The target is the three component ABC system middle component from Streptomyces.

Target sequence: MQQPQAFAAFLNPALVGALQAVMAREYELKRGRPMAWPLAMVLPVLVLHRSTREALPPSIRTHLPTWAGRNPALLAGFGPRVDSTLPVLREGLRFALRHGIVQLEAGAVYAAPVSIRRAEGELQELMKAARLVGKWAATVDQPSTLLALLGVRV

Starting minibinder sequence: HRAALHFLIAQILYLQGEIEKGEKAGSSPEIKAKIKFLRETVKFLMASVKEAGSEEEIEEIIKELLS

The predicted pose of the binder on its target:
């Protein structure tokens, strides 16, 4: 199955850092404010696992609370999935910081634009989903509300 | 501009290291699929780098990262 293989191949700091940078950039563009750093430790998990990524709506027109109400089985396991992914999420953010694509200021992540041109296949699908999730998260007023909707304890 | 170029080059170098580790780890179907995906990703990253930066900028960043 290509998606389980792509998930394993994507679990490295360079590619996770790219997801975090793309999400932070899309969040900032949509909201006009930078993404709170705890979201960088949570949002990538929505796209890294195929079952969750495939359940994402095609656009942000589906409100996040509505989607959460429709997907209780996915969200029941989401918190533990975040916990198990934390090591590579930390490494990813550190990689992105070390190489200058993101900056942390006052608990928030600022990201420069970055694009992998002409990506195809599963890489393209992952990057599209990351952009969607970044925009989508930006529509929720407070990061704490977003985390609660996803069933994640900070 | 420079931050994006630096980051993309750092990704290439990191992923090339992961490919080398995978090649040494064996030839299972899982390892081969991972290496194939990483090689394709490196190709896309290289294209992005060449479109974004001059040869001089790219060489300077590579020297910095390998030092």
């Amino acid at each position: 199955m290509q998606q389980p293989q792509a998930f394993a191949a994507f679990l490295n700091p360079a590619l996770v850092g790219a997801l975090q940078a793309v999400m932070a950039r899309e969040y900032e563009l949509k909201r006009g404010r930078p993404m709170a750093w705890p979201l960088a430790m949570v949002l990538p998990v929505l796209v890294l696992h195929r079952s969750t990524r495939e359940a994402l709506p095609p656009s942000i027109r589906t409100h996040l609370p509505t989607w959460a109400g429709r997907n209780p089985a996915l969200l029941a396991g989401f918190g533990p999935r975040v916990d198990s992914t934390l090591p590579v999420l930390r490494e990813g953010l550190r990689f992105a910081l070390r190489h200058g694509i993101v900056q942390l200021e006052a608990g928030a992540v600022y990201a420069a634009p970055v694009s992998i041109r002409r990506a195809e296949g599963e890489l393209q699908e992952l990057m599209k989903a990351a952009r969607l999730v970044g925009k989508w998260a930006a529509t929720v007023d407070q990061p704490s509300t977003l985390l609660a909707l996803l069933g994640v304890r900070v | 501009h420079r931050a994006a170029l630096h980051f993309l080059i750092a990704q290439i170098l990191y992923l090339q290291g992961e490919i080398e580790k995978g090649e040494k780890a064996g030839s299972s179907p899982e390892i081969k699929a991972k290496i194939k995906f990483l090689r394709e990703t490196v190709k896309f990253l290289m294209a992005s780098v060449k479109e974004a930066g001059s040869e001089e900028e790219i060489e300077e960043i590579i020297k910095e990262l390998l030092s």

All structures and binding effects here come from computation, not measurement.

## Mutant 1

In the binder, Ala10 touches target His99, Tyr14 lies against target Asn12, Pro13, Ala14 and Phe95, and Phe37 meets target Ala9, Phe10 and Leu123. Should I expect A10S+Y14V+F37K to boost binding?

No, expect a steep decline, with no reliable pose. Losing two aromatic rings probably strips away nonpolar contact, though no single substitution can be blamed.

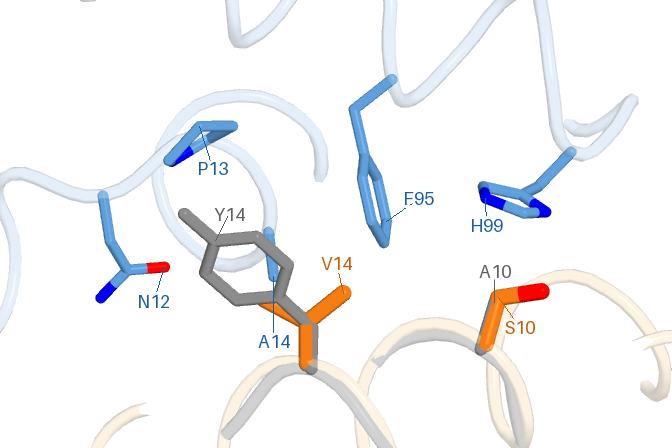
Y14V and A10S overlaid on the parent pose near target Asn12, Phe95 and His99, with old side chains gray, new ones orange and target residues blue. Throughout, dashed lines are the polar contacts of just the one model drawn; the discussion ignores those that don't recur across predictions.

## Mutant 2

The binder's Phe7, on helix 1, sits among target Ala18, Phe95, Ala96, Ile101 and Val114. Is the F7I variant predicted to be a stronger binder?

No, far weaker, and the model cannot place it confidently. Isoleucine is hydrophobic, but its smaller, branched side chain probably cannot fill the ring's space.

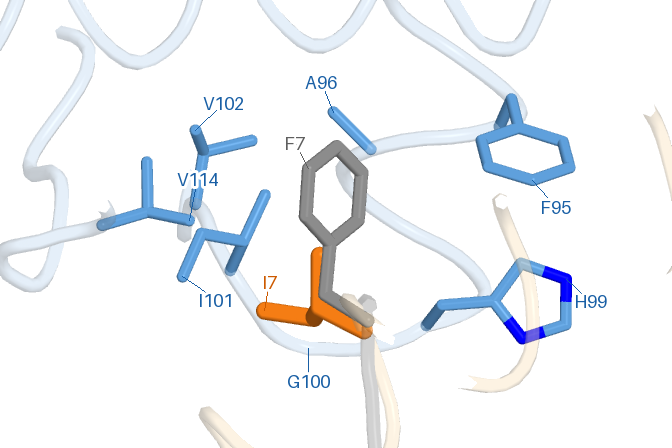
F7I overlaid on the parent pose, with target Phe95, Ala96 and Ile101.

## Mutant 3

Leucine branches farther from the backbone than isoleucine. With F7L replacing the same ring beside target Phe95 and Ile101, is predicted binding tightened or loosened?

Greatly loosened, again without a dependable pose. The pocket seems to need phenylalanine's size and flat shape as well as its hydrophobicity.

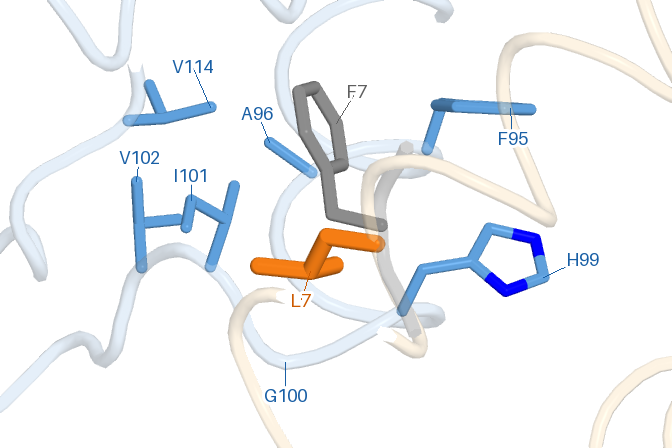
F7L overlaid on the parent pose, with target Phe95, Ile101 and Val114.

## Mutant 4

Leu15 on binder helix 1 touches the target's own Leu15. What's the likely effect of L15Q?

Likely a gain in binding. Gln15 hydrogen-bonds to target Asn12, while binder Phe37 trades target Ala9 for target Leu15. The amide may help by finding a polar partner while Phe37 takes over the nonpolar contact. L15Q joins the parent sequence.

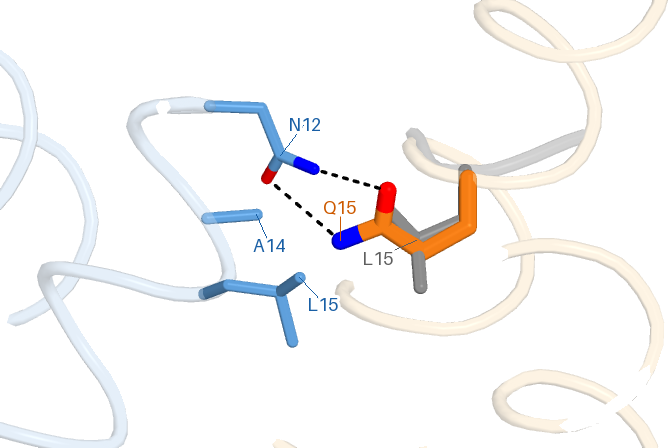
L15Q with target Asn12, Ala14 and Leu15.

## Mutant 5

Phe44 on binder helix 2 rests against target Arg118, Ala119, Glu120 and Leu123. Should I expect F44Y to boost binding?

Yes, a boost is likely. Tyr44 touches the same residues, so the contacts don't explain the gain, though a hydroxyl may suit this charged loop. F44Y is carried forward.

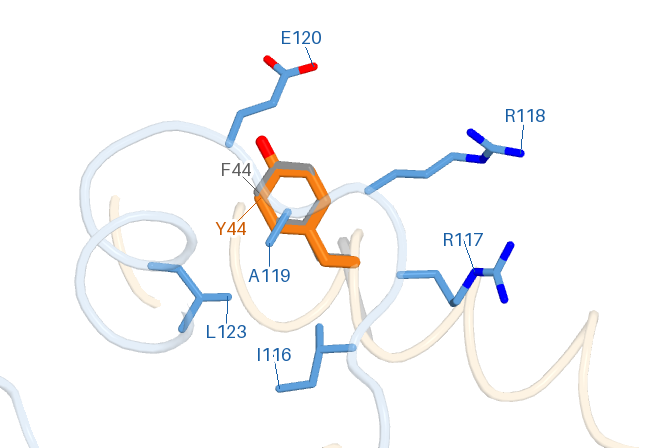
F44Y with target Arg118, Ala119, Glu120 and Leu123.

## Mutant 6

Ser48 on binder helix 2 hydrogen-bonds to the backbone of target Arg117. Is the S48M variant expected to bind more strongly?

No, much more weakly. Met48 leans on target Ile116 and Arg117, but the hydrogen bond is gone, and binder Leu8 loses target Val114. A long side chain without a hydroxyl probably fits poorly this close to the loop's backbone.

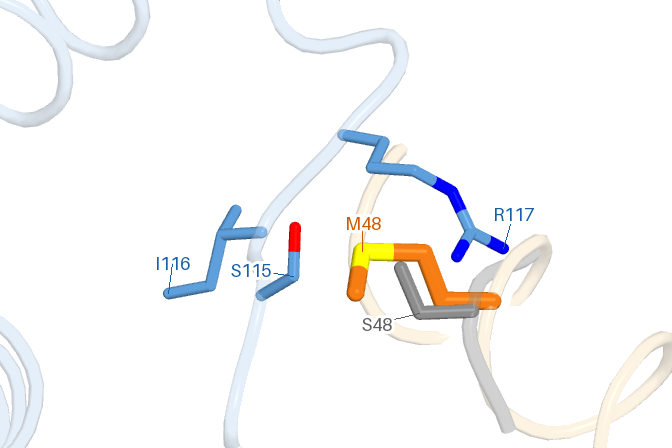
S48M with target Ser115, Ile116 and Arg117.

## Mutant 7

Binder Phe7 and Tyr14 both touch target Phe95, and binder Leu45 meets target Ile116. With F7L+Y14D+L45E, is modelled binding tightened or loosened?

Sharply loosened, with no trustworthy pose. F7L does comparable harm alone, so the two acids cannot be judged separately, although charges generally suit nonpolar contacts poorly.

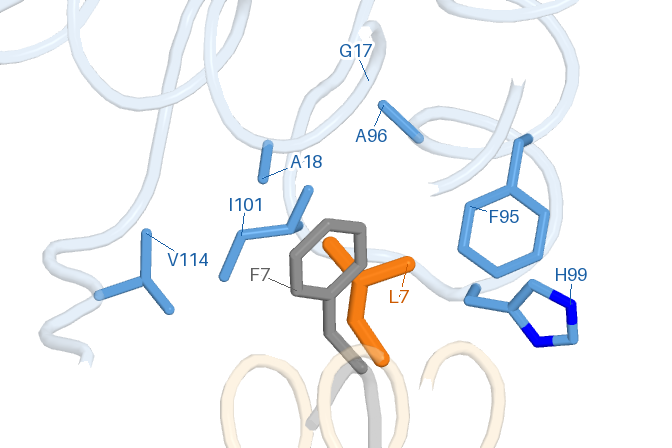
F7L overlaid on the parent pose, with target Ala18, Phe95 and Ile101.

## Mutant 8

In the binder, Gln15 hydrogen-bonds to target Asn12, Glu30 only grazes target Phe10, and Tyr44 covers target Arg118, Ala119, Glu120 and Leu123. What's the likely effect of Q15E+E30K+Y44D?

Likely a heavy loss, and no convincing complex emerges. Asp44 might be repelled by target Glu120, but all three substitutions alter charge, and their effects are entangled.

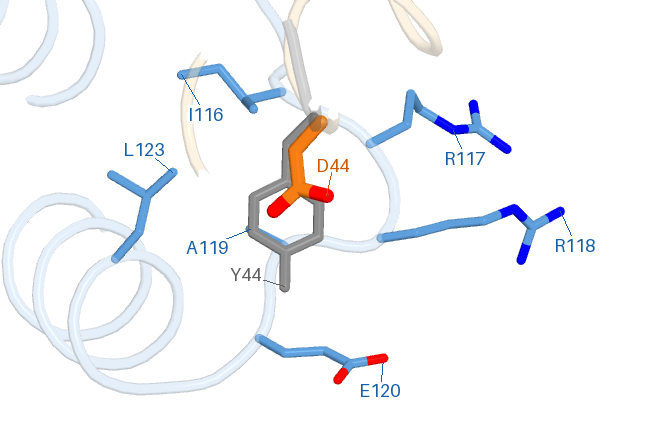
Y44D overlaid on the parent pose, with target Arg118, Glu120 and Leu123.

## Mutant 9

Binder Phe7 still occupies the pocket lined by target Ala18, Phe95, Ala96, Ile101 and Val114. Should I expect F7E to boost binding?

No, expect a large decline, with the binder's placement uncertain. Glutamate removes the ring and would probably bury a charge among nonpolar side chains.

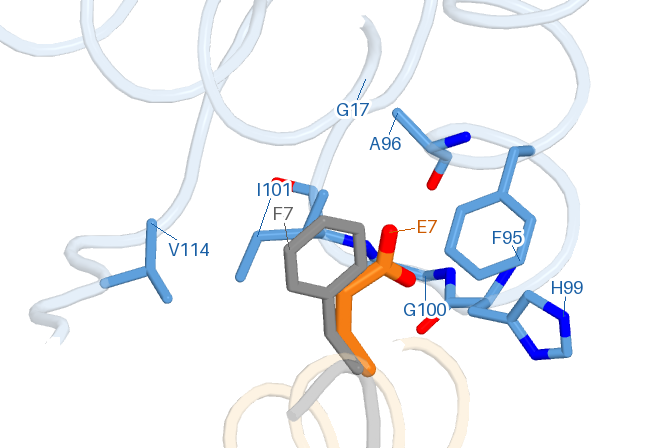
F7E overlaid on the parent pose, with target Phe95, His99 and Ile101.

## Mutant 10

Aspartate offers a shorter side chain where binder Phe7 meets target Phe95, Ala96 and Ile101. Is the F7D variant a stronger binder in the model?

No, it is far weaker and has no credible pose. Like every replacement tried here, it presumably leaves the pocket underfilled, and it adds a charge too.

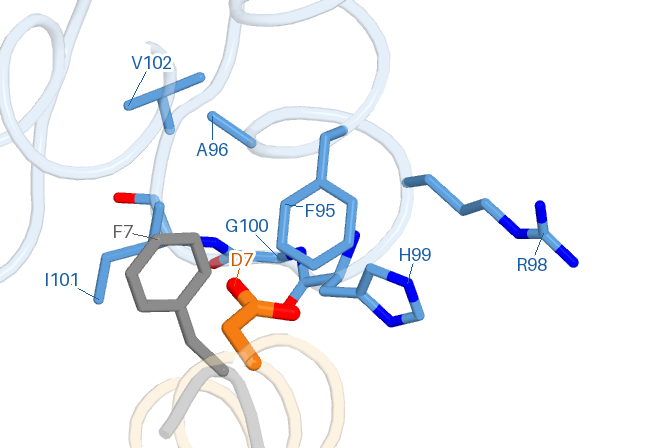
F7D overlaid on the parent pose, with target Phe95, Ala96 and His99.

## Mutant 11

Tyr14 on binder helix 1 spans target Asn12, Pro13, Ala14 and Phe95. With Y14R, is binding predicted to tighten or loosen?

To loosen drastically, leaving no reliable pose. A flexible, charged arginine probably cannot stand in for a flat ring against proline and phenylalanine. The mutants carrying valine or aspartate here fit that reading, though they have other substitutions.

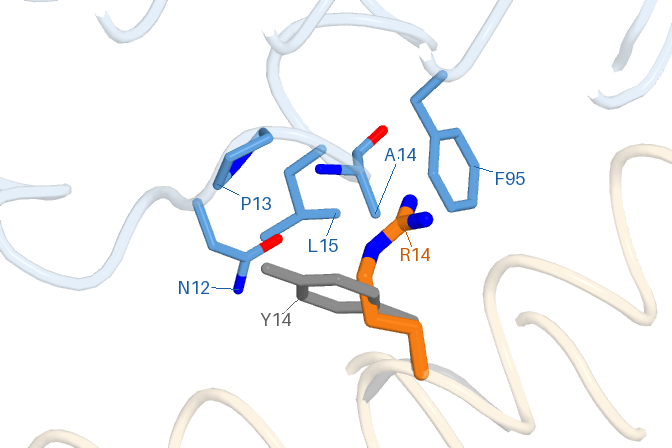
Y14R overlaid on the parent pose, with target Asn12, Pro13 and Phe95.

## Mutant 12

Gln11 on binder helix 1 touches target Ala14 and Phe95 and hydrogen-bonds to the Ala14 backbone. What's the likely effect of Q11M?

Likely a gain in binding. Met11 nestles against target Ala14, Leu15 and Ala18, while binder Phe7 loses target Val114. On this hydrophobic patch, nonpolar packing seems to be worth more than the lost hydrogen bond. Q11M enters the parent sequence.

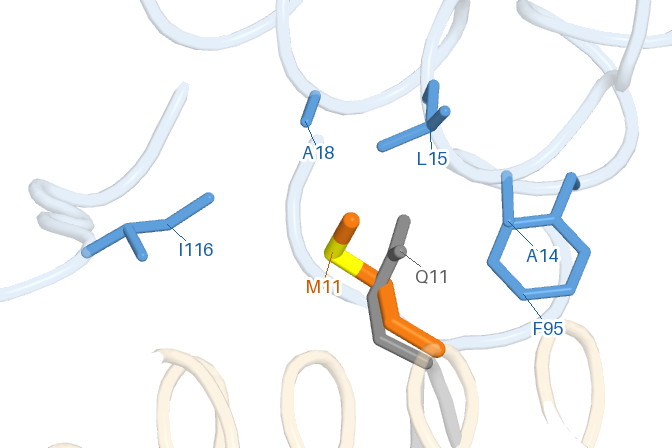
Q11M with target Ala14, Leu15, Ala18 and Phe95.

## Mutant 13

Leu8 on binder helix 1 rests on target Val114. Should I expect L8Q to boost binding?

No, expect a decline. Gln8 hydrogen-bonds to the backbone of target Ser115, and binder Lys34 reaches target Ala9. However, binder His6 loses a hydrogen bond to target His99, and binder Met11 leaves target Leu15. The new bond apparently fails to repay the loss of leucine's packing.

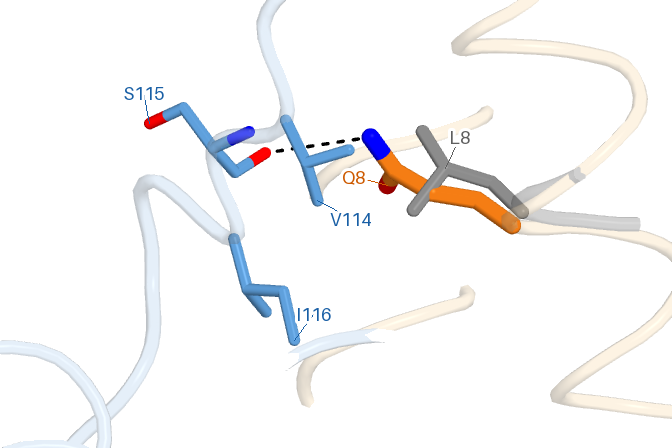
L8Q with target Val114, Ser115 and Ile116.

## Mutant 14

Binder Phe37 contacts target Phe10, Leu15 and Leu123, while binder Leu38 only brushes target Asn12, and Leu65, on helix 3, skims target His99. Is the F37H+L38H+L65M variant predicted to bind more strongly?

No, far more weakly. His37 keeps only target Phe10, His38 still brushes Asn12, and Met65 has no lasting contact. Binder Gln15 loses its bond to target Asn12, and binder Thr41 leaves target Leu123. A smaller, more polar ring at 37 is a plausible cause, but it is not tested alone.

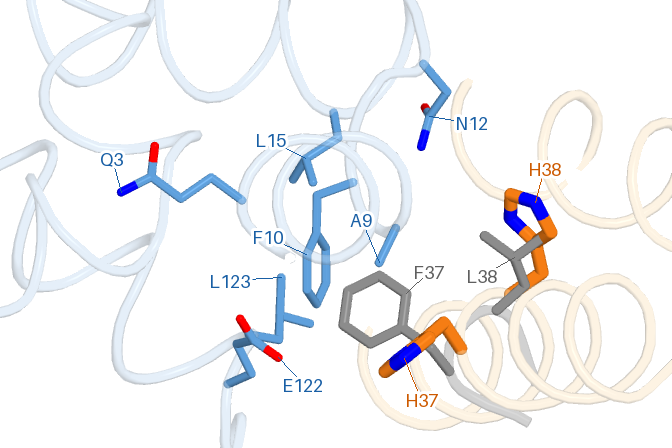
F37H and L38H with target Phe10, Asn12, Leu15 and Leu123.

## Mutant 15

Binder Leu8 remains in contact with target Val114. With L8V, is modelled binding tightened or loosened?

Loosened, by the look of it. Val8 makes no steady target contact, and binder Met11 loses target Leu15, although binder Phe7 and Lys34 pick up target Val114 and Ala9, respectively. Taken with L8Q, this suggests the position needs both reach and hydrophobicity.

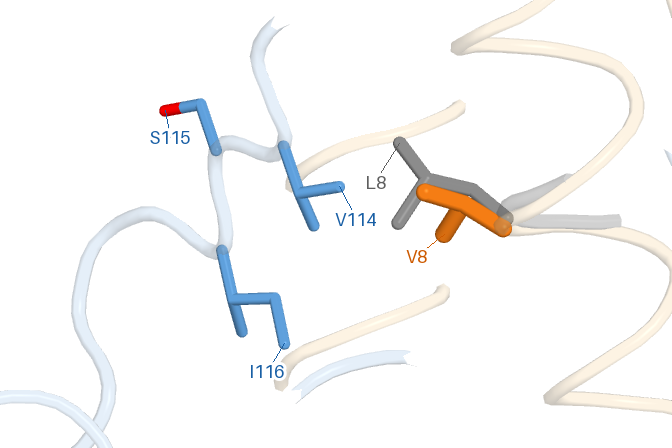
L8V with target Val114, Ser115 and Ile116.

## Mutant 16

In the binder, Gln15 hydrogen-bonds to target Asn12, Arg39 has no regular target partner, and Tyr44 lies along target Arg118, Ala119, Glu120 and Leu123. What's the likely effect of Q15L+R39K+Y44Q?

Likely a gain in binding. The restored Leu15 touches target Ala14, and Lys39 stays out of steady contact. Gln44 packs against target Ala119, Glu120 and Leu123 and hydrogen-bonds to the Glu120 backbone. Binder Lys34, Ala47 and Ser48 gain target Ala9, Arg118 and Ile116, respectively, while binder His6 loses its bond to target His99.

A slimmer residue at 44 may let helix 2 settle against the loop, but no substitution is isolated. Leucine's return does not overturn the earlier L15Q result, since its neighbours have changed. All three are carried forward.

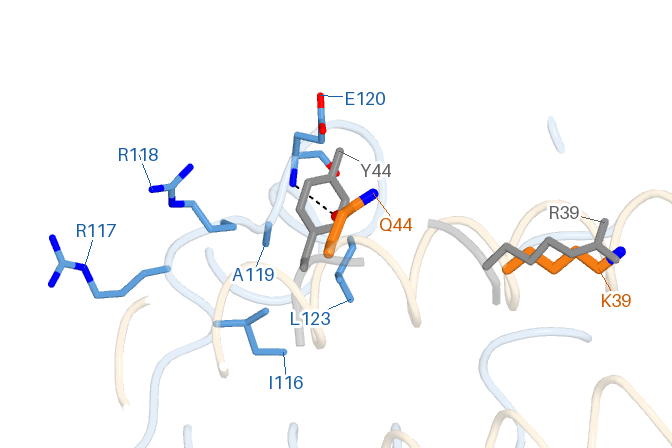
Y44Q and R39K with target Arg118, Ala119, Glu120 and Leu123.

## Mutant 17

Leu38 on binder helix 2 makes only glancing contact with target Ala9 and Asn12. Should I expect L38M to boost binding?

No, expect no real change. Met38 has no persistent target contact. Binder Phe37 gains target Leu15 and Leu126, while binder Met11 and Tyr14 lose target Leu15 and Asn12, respectively. These shifts may cancel out, and the parent sequence stays.

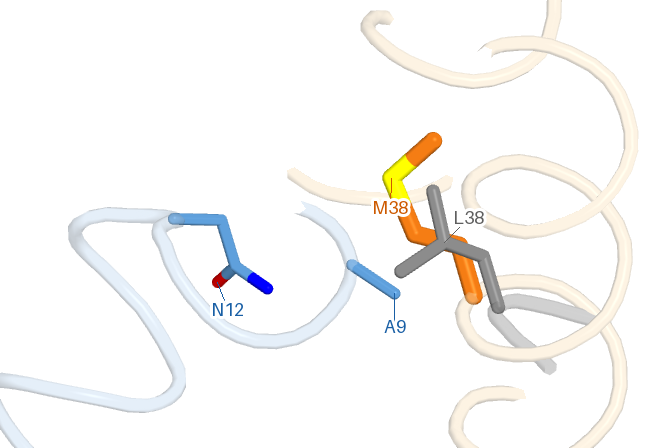
L38M with target Ala9 and Asn12.

## Mutant 18

Binder Gln44 hydrogen-bonds to the target Glu120 backbone, binder Ser48 bonds to the backbones of target Arg117 and Arg118, and binder Glu51 forms salt bridges with both arginines. Is the Q44S+S48T+E51D variant expected to be a stronger binder?

No, it binds about as well in the model. Ser44 gives up glutamine's contacts but bonds to the target Arg118 backbone, Thr48 keeps both backbone bonds, and Asp51 bridges only to Arg118. Binder Phe37 gains target Leu15. Retaining the hydroxyl and the negative charge probably preserves the grip. The parent sequence is unchanged.

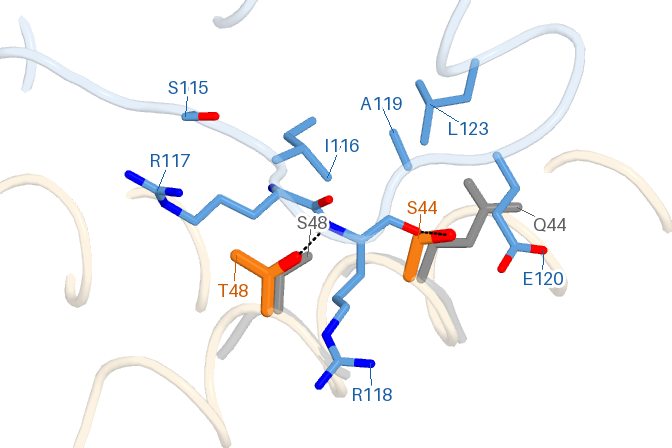
Q44S and S48T with target Ile116, Arg117, Arg118 and Glu120.

## What the target wants

The best design is mutant 16, which differs from the start by Q11M+R39K+F44Q. It is predicted to bind far better than the starting design, with a confidently modelled interface.

Final sequence: HRAALHFLIAMILYLQGEIEKGEKAGSSPEIKAKIKFLKETVKQLMASVKEAGSEEEIEEIIKELLS

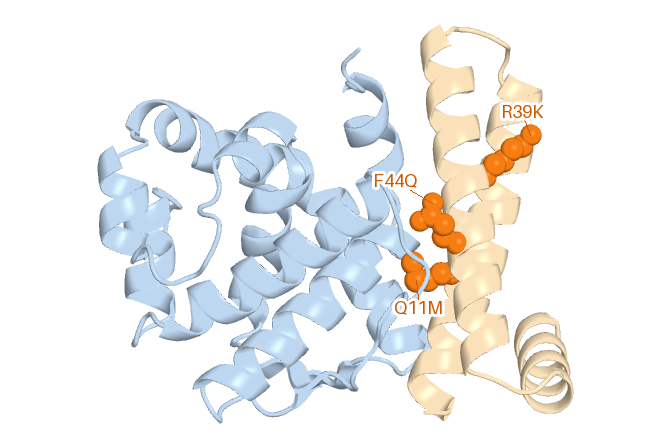
The final complex, with the target pale blue, the binder pale orange and side chains that differ from the start as orange spheres.

On binder helix 1, the predictions favor phenylalanine at 7 in the pocket around target Phe95, tyrosine at 14 against target Pro13, leucine at 8 reaching target Val114, and methionine at 11 on target Ala14, Leu15 and Ala18. Position 15 accepts leucine or glutamine, depending on context.

On helix 2, they favor a small hydroxyl side chain at 48 for the target loop's backbone, with an acid at 51 facing its arginines. Position 44 accommodates aromatic and neutral polar residues. Phe37 near target Phe10 and Leu45 against target Ile116 look worth keeping, though neither is changed alone.

The predictions argue against smaller or charged residues at 7, arginine at 14, a shorter or polar residue at 8, and a long nonpolar side chain at 48.